# Mutating a minibinder against a bacterial MaoC-like domain

The binder covers a surface of a bacterial MaoC-like domain-containing protein where an exposed β-strand runs beside a patch of helices and loops. The strand offers backbone hydrogen bonds, and the patch presents a mixture of hydrophobic and polar side chains.

Target sequence: MENIAIGERFHRKVLVGADEARRFAAITGDENPIHSDEDFARRSRFGNLVVPGGQLISLMTGLVATHFFQPSGRIGVGLEFSCVAHRAVKAGQEVEISWEVTAVQDEPTLSGTVVTLKGLVSDGQGNTFVTAVTKTLVTDRP

Starting sequence of the 80-residue minibinder: GIEITVEKYPDGSARVELVVPKKSLKELAKKYPKHGDLLRKLPPLRMVVEFPAKMSEEEQAVFLGSLLFAFKQYNLGFLN

Folding the sequences together gives this model.
């Protein structure tokens, strides 16, 4: 539980470009042209390429894992993740992924601490794209 | 594998749940012995995505299309 406190916050600004969205869709086998075909996306109701939902979720959970791994040998293991998808994120649109620790509970049976976090993907203009809650196991050693 | 449940509600909202059951975690423990003891102790892993009614069926489908692939490709991102 050392160095993990309720109210601890961390964030990262991200911008997924068209090439990055295309590559993610390709490696995951998602052939929806909304992620890769600029002419198709321009004609769609979205008006531009859409960042894959799975890419966005992966960026969110990756930030949690990276944050807790940095202190000497700790790792983060996602136990539960839930979210509400409110709006699509478009390629080239800068957003901020933010997390706040809302609960910390020792879990001796897993040799670690279960940390509950609330998450948000937003922009600086009042738009919310994703709201989330995750429970992450943080262990002292692998 | 991964267990997937999709629920659509009369108001147009939807909920998708993905579960990595204990059986799958035990199989992963065999493949990744470095983390095997931890993997055997973990509860089932769960991911839930909810879509409010205001999100159109097209928007839901666009989001969902990548979700299964992302879960398969990066489902152990929580283990990294």
């Amino acid at each position: 539980m050392e160095n993990i406190a309720i109210g601890e916050r961390f964030h990262r600004k991200v911008l997924v470009g068209a090439d990055e969205a295309r590559r993610f869709a390709a490696i995951t086998g998602d052939e929806n042209p909304i992620h890769s075909d600029e002419d198709f996306a321009r004609r769609s109701r979205f008006g531009n390429l859409v960042v894959p939902g799975g890419q966005l979720i992966s960026l969110m959970t990756g930030l949690v894992a990276t944050h807790f791994f940095q202190p000497s040998g700790r790792i983060g293991v996602g136990l539960e993740f839930s979210c509400v998808a409110h709006r699509a994120v478009k390629a080239g649109q800068e957003v901020e992924i933010s997390w706040e620790v809302t609960a910390v509970q020792d879990e001796p049976t897993l040799s670690g601490t279960v940390v509950t976090l609330k998450g948000l993907v937003s922009d600086g203009q009042g738009n919310t794209f994703v709201t989330a809650v995750t429970k992450t196991l943080v262990t002292d050693r692998p | 594998g991964i267990e997937i449940t999709v629920e659509k509600y009369p108001d147009g909202s939807a909920r998708v749940e993905l579960v990595v059951p204990k059986k799958s975690l035990k199989e992963l423990a065999k493949k990744y012995p470095k983390h095997g003891d931890l993997l055997r102790k973990l509860p089932p892993l769960r991911m839930v995505v909810e879509f409010p009614a205001k999100m159109s069926e097209e928007e839901q489908a666009v989001f969902l299309g990548s979700l299964l692939f992302a879960f398969k490709q990066y489902n152990l991102g929580f283990l990294n």

At the outset, binder residues 46 to 50 pair with the target strand from Leu79 to Ala85, while the binder's third and fourth helices lie against the adjoining patch. All structures and binding effects described here come from computation rather than experiment. Each variant is built on, and compared with, the best design so far, called the reference.

## Leucine 42 to isoleucine

Mutating leucine 42 to isoleucine leaves predicted affinity essentially unchanged. This binder loop residue exchanges contact with target Val77 for contact with Leu79. One hydrophobic contact plausibly substitutes for the other, and the starting design remains the reference.

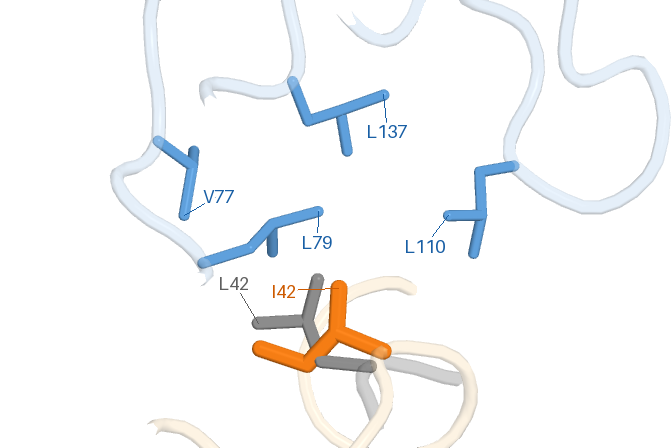
Leucine 42 to isoleucine near target Val77 and Leu79, with the old side chain gray, the new one orange and target residues blue. Each close-up shows one of several predicted models, with close polar atoms joined by dashes; the text follows the consensus of the predictions, so the two can differ.

## Proline 43 to valine

With proline 43 changed to valine, predicted affinity falls. The proline rests against target Leu79, whereas valine finds no lasting partner. Binder Leu42 also loses target Val77, and binder Glu58 loses packing against Arg45 and Phe46. The proline ring may hold this loop in a shape that suits the target, and it is retained.

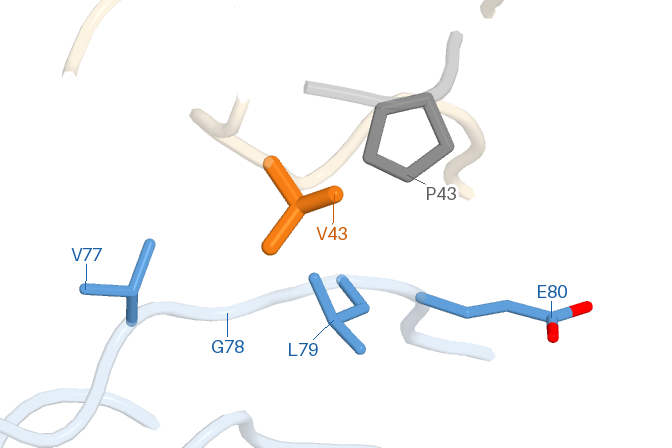
Proline 43 to valine near target Val77, Gly78, Leu79 and Glu80, with the old binder laid onto the new pose.

## Leucine 42 to asparagine

Changing leucine 42 to asparagine gives a variant that is superior by the score. The polar side chain only grazes target Val77, Leu79, Leu110 and Leu137, so local contacts do not explain the gain. Elsewhere, binder Glu59, Phe69 and Ala70 gain contact with target Arg45, Phe24 and Ile57, respectively, although binder Glu58 loses its salt bridge to Arg45. This variant becomes the reference.

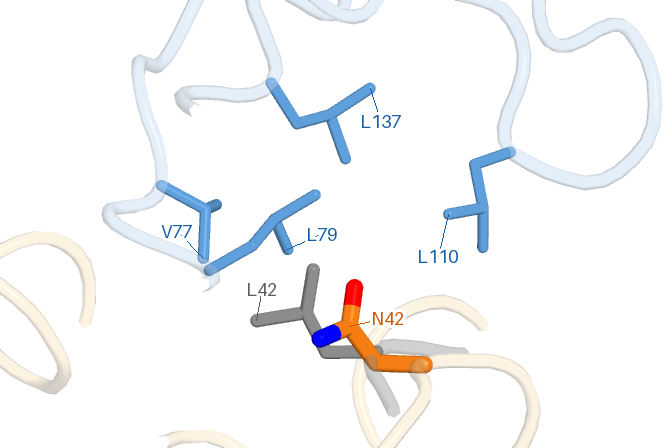
Leucine 42 to asparagine near target Val77, Leu79, Leu110 and Leu137.

## Lysine 41 to glutamate, glutamate 50 to phenylalanine, proline 52 to leucine and glycine 65 to glutamate

Together, lysine 41 to glutamate, glutamate 50 to phenylalanine, proline 52 to leucine and glycine 65 to glutamate make predicted affinity fall sharply. No reliable binding geometry emerges. In the reference, binder Glu50 pairs with the backbone of target Cys83 and Ala85, Pro52 touches Val84, and Gly65 forms a backbone hydrogen bond with Gly54. A side chain at 65 might crowd that close approach, but the cause is not isolated, and the set is discarded.

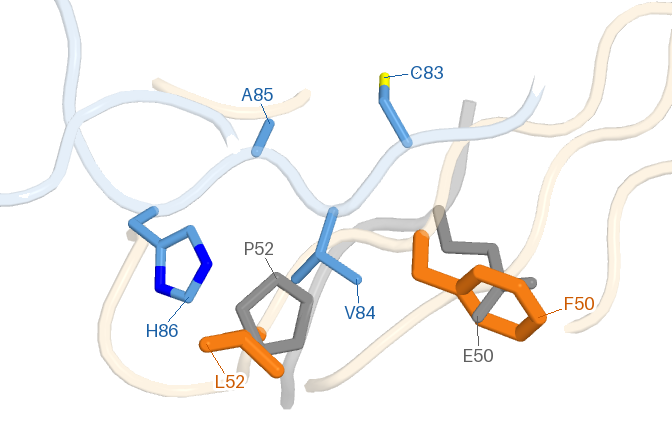
Glutamate 50 to phenylalanine and proline 52 to leucine near target Cys83, Val84, Ala85 and His86.

## Leucine 38 to phenylalanine, alanine 61 to leucine, glutamine 73 to arginine and tyrosine 74 to aspartate

The variant combining leucine 38 to phenylalanine, alanine 61 to leucine, glutamine 73 to arginine and tyrosine 74 to aspartate is far inferior by the score. None of the new residues holds a contact with the target. Of those replaced, only binder Tyr74, in the fourth helix, was well engaged, lying against target Thr61, Gly78 and Phe81 and hydrogen bonding to Thr134 and the Gly78 backbone. Exchanging its ring for a short, charged group is a likely, though unproven, cause. The reference stands.

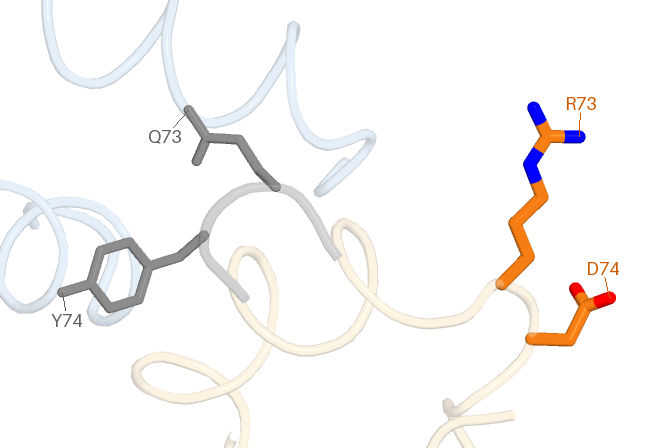
Tyrosine 74 to aspartate and glutamine 73 to arginine, with the old binder laid onto the new pose and no target residue close enough to draw.

## Valine 48 to phenylalanine, glutamate 59 to leucine, phenylalanine 69 to tyrosine and phenylalanine 78 to tryptophan

Predicted affinity falls steeply on combining valine 48 to phenylalanine, glutamate 59 to leucine, phenylalanine 69 to tyrosine and phenylalanine 78 to tryptophan. The binder can no longer be placed with confidence. Leucine cannot reproduce the salt bridge from binder Glu59 to target Arg45. Larger rings may also fit poorly at 48, beside target Ser82, or at 78, against Ile75 and Val77. These possibilities cannot be separated, and the variant is dropped.

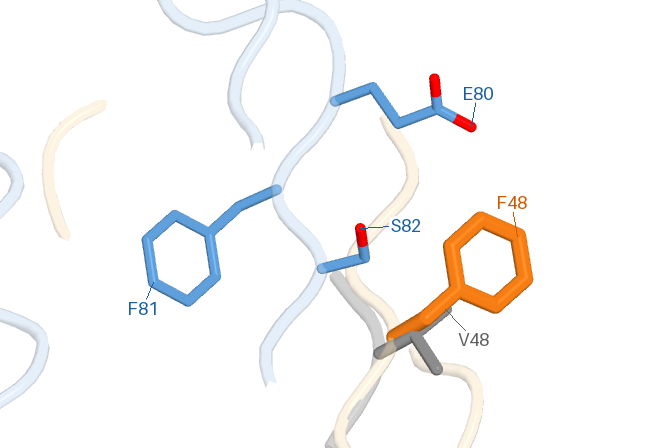
Valine 48 to phenylalanine near target Glu80, Phe81 and Ser82.

## Phenylalanine 69 to tyrosine and asparagine 75 to histidine

When phenylalanine 69 to tyrosine is paired with asparagine 75 to histidine, predicted affinity rises. Both lie in the binder's fourth helix. Tyr69 keeps the aromatic contact with target Phe24 and Thr28. His75 preserves the hydrogen bond to the target Gly78 backbone and adds packing along Gly78, Leu79 and Glu80. A ring that both bonds and covers the strand could explain the gain, though neither mutation is tested alone. Both enter the reference.

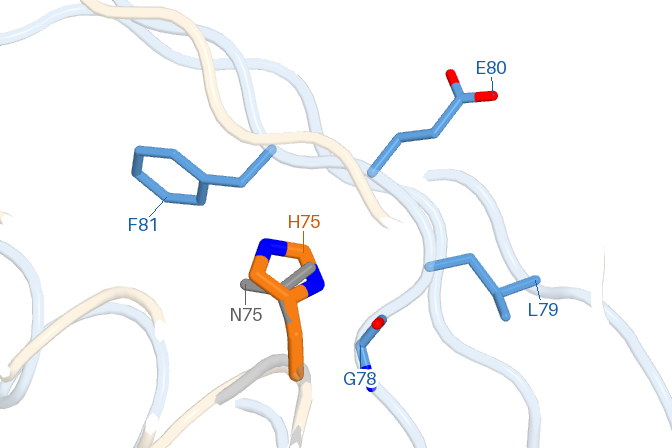
Asparagine 75 to histidine near target Gly78, Leu79, Glu80 and Phe81.

## Valine 62 to alanine

Valine 62 to alanine yields a variant about level by the score. In the binder's third helix, valine touches target His35, Phe46 and Val50 and forms a backbone hydrogen bond with Gly53. Alanine instead hydrogen bonds to His35 through its backbone, while binder Phe63 gains target Val130. The changes may offset one another, and the reference keeps valine.

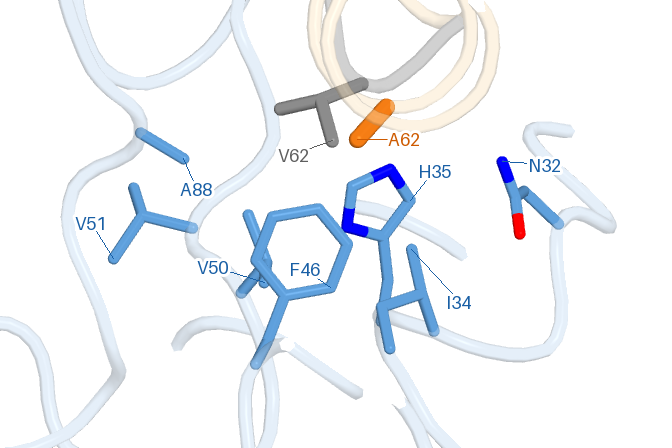
Valine 62 to alanine near target Ile34, His35, Phe46 and Val50.

## Histidine 35 to phenylalanine and valine 62 to alanine

Combining histidine 35 to phenylalanine with valine 62 to alanine is inferior by the score. Binder loop residue 35 shifts from target Pro142 to Leu110 and Leu137, and binder Phe78 loses target Ile75. Since Ala62 alone is neutral, the penalty probably comes from Phe35 or from the pairing, despite the new hydrophobic contacts. Neither is kept.

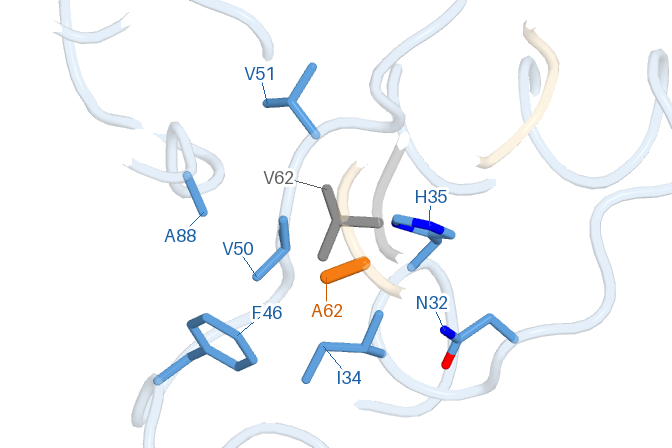
Valine 62 to alanine in the double mutant, near target Ile34, His35, Phe46 and Val50.

## Alanine 70 to valine

On mutating alanine 70 to valine, predicted affinity falls markedly. Either residue, in the binder's fourth helix, touches target Gly54 and Ile57. With valine, however, binder Ser66 and Tyr69 lose target Phe24, and binder Pro52 loses Val84. The branched side chain seems too bulky for this space and may push its neighbours away. Alanine stays.

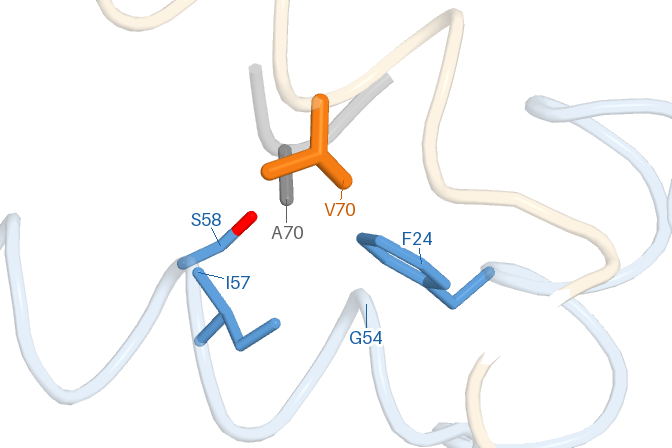
Alanine 70 to valine near target Phe24, Gly54, Ile57 and Ser58.

## Proline 44 to histidine

The proline 44 to histidine variant is inferior by the score. At the start of the binder's pairing strand, proline merely brushes target Leu79, whereas histidine touches and hydrogen bonds to Glu80. Binder Phe78 meanwhile loses target Ile75. An exposed hydrogen bond may be worth less than the rigidity of proline, which the reference retains.

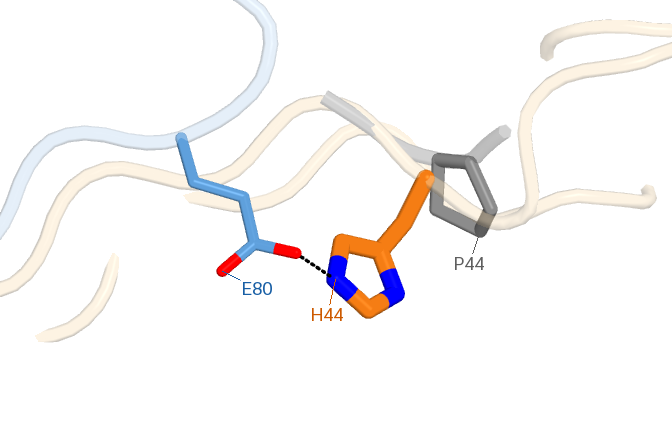
Proline 44 to histidine beside target Glu80.

## Valine 48 to isoleucine

Predicted affinity holds steady with valine 48 to isoleucine. Both residues form backbone hydrogen bonds with target Phe81 and Cys83 and touch Ser82. Both are also β-branched and favor strands, which probably makes them interchangeable here. The reference is unchanged.

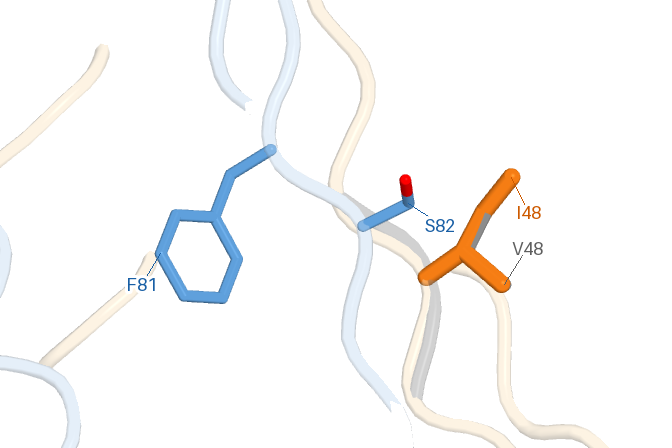
Valine 48 to isoleucine beside target Phe81 and Ser82.

## Serine 56 to asparagine

Serine 56 to asparagine makes no appreciable difference by the score. The serine, in a binder loop, hydrogen bonds to target Arg45, which asparagine only skims. That bond apparently contributes little, and the mutation is not adopted.

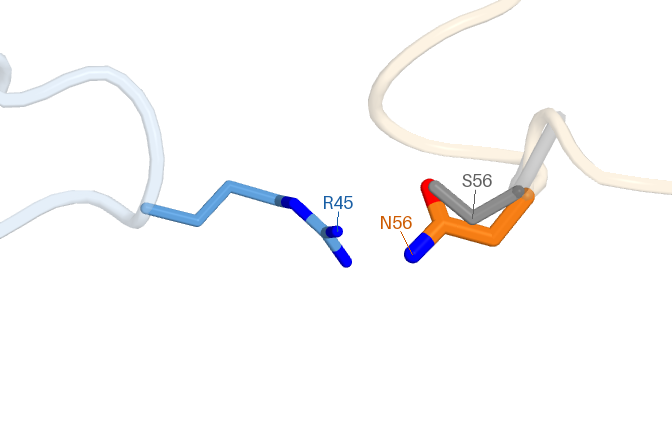
Serine 56 to asparagine beside target Arg45.

## Proline 43 to tryptophan and tyrosine 69 to histidine

With proline 43 to tryptophan and tyrosine 69 to histidine, predicted affinity falls a long way. Binder Trp43 makes only glancing contact with target Ser58 and Gly78, while His69 keeps Thr28 but trades Phe24 for Gly29. Binder Lys54 also comes near the like-charged target Arg87. Losing the proline and weakening the aromatic contact could both contribute, and the pair is discarded.

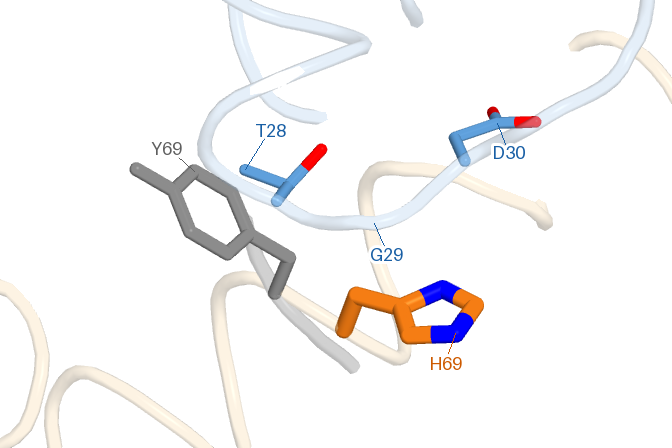
Tyrosine 69 to histidine near target Thr28, Gly29 and Asp30, with the old binder laid onto the new pose.

## Asparagine 42 to leucine, valine 62 to proline, phenylalanine 63 to tryptophan and lysine 72 to isoleucine

The combination of asparagine 42 to leucine, valine 62 to proline, phenylalanine 63 to tryptophan and lysine 72 to isoleucine is superior by the score. Binder Pro62 nestles against target Ile34, Phe46 and Val50, with backbone hydrogen bonds to His35 and Gly53. Trp63 keeps target Gly53 and Ala85 and extends to Leu56 and Val130. Leu42 regains target Val77, while position 72 has no stable contact before or after. Fuller hydrophobic packing by the third helix is a plausible explanation, although no mutation is isolated. All four pass into the reference.

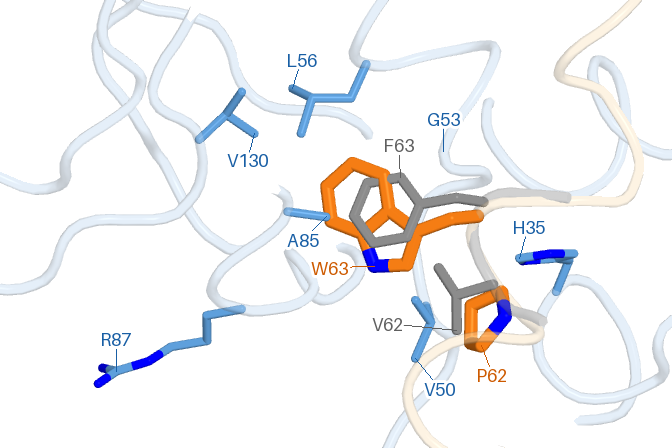
Valine 62 to proline and phenylalanine 63 to tryptophan near target His35, Val50, Gly53, Leu56, Ala85 and Val130.

## Glutamate 58 to alanine, glutamate 59 to phenylalanine, tyrosine 74 to leucine and phenylalanine 78 to arginine

Introducing glutamate 58 to alanine, glutamate 59 to phenylalanine, tyrosine 74 to leucine and phenylalanine 78 to arginine leaves the binder far inferior by the score. Both acidic groups beside target Arg45 disappear, along with the salt bridge. Binder Leu74 preserves the tyrosine's packing but cannot hydrogen bond to target Thr134, and Arg78 leaves target Ile75 and Val77 for Ala65 and Phe69. Any of these losses could matter, and the reference stands.

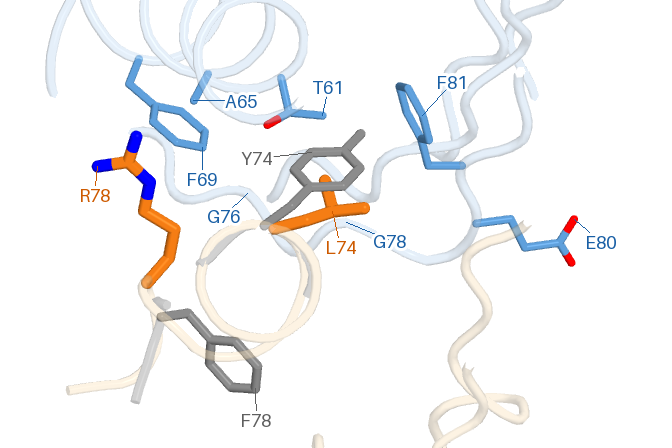
Tyrosine 74 to leucine and phenylalanine 78 to arginine near target Thr61, Ala65, Phe69, Gly78 and Phe81.

## The final design and what the target favors

The best design overall is the variant that introduces Pro62 and Trp63. It is far superior to the start by the score, and its interface is predicted with confidence. It also carries Tyr69, Ile72 and His75, with position 42 back at leucine.

Final sequence: GIEITVEKYPDGSARVELVVPKKSLKELAKKYPKHGDLLRKLPPLRMVVEFPAKMSEEEQAPWLGSLLYAFIQYHLGFLN

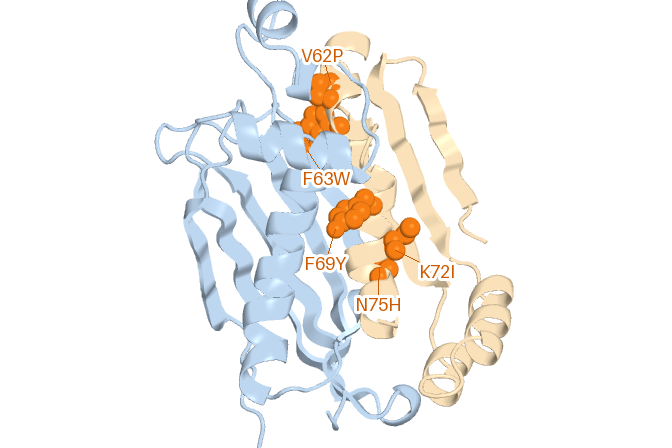
The final complex, with the target pale blue, the binder pale orange and side chains that differ from the start as orange spheres.

The predictions favor a binder that pairs residues 46 to 50 with the target strand from Leu79 to Ala85, with valine or isoleucine at 48 and prolines at 43 and 44 leading in. Position 42 tolerates varied chemistry. Position 70 favors a small side chain against target Gly54 and Ile57.

The other preferences rest on combined mutations and are less certain. In the third helix, they are an acidic residue at 59 for target Arg45, a compact nonpolar one at 62 and a large aromatic at 63 reaching target Leu56 and Val130. In the fourth, they are tyrosine at 69 against target Phe24, tyrosine at 74 bonding to Thr134, histidine at 75 along the target strand and phenylalanine at 78 against Ile75 and Val77.

The predictions argue against adding bulk at 70, replacing the two prolines and, more tentatively, putting charges at 74 or 78. A new contact is not sufficient in itself, as the mutations at 35 and 44 suggest, and the target appears to favor those that leave the rest of the interface in place.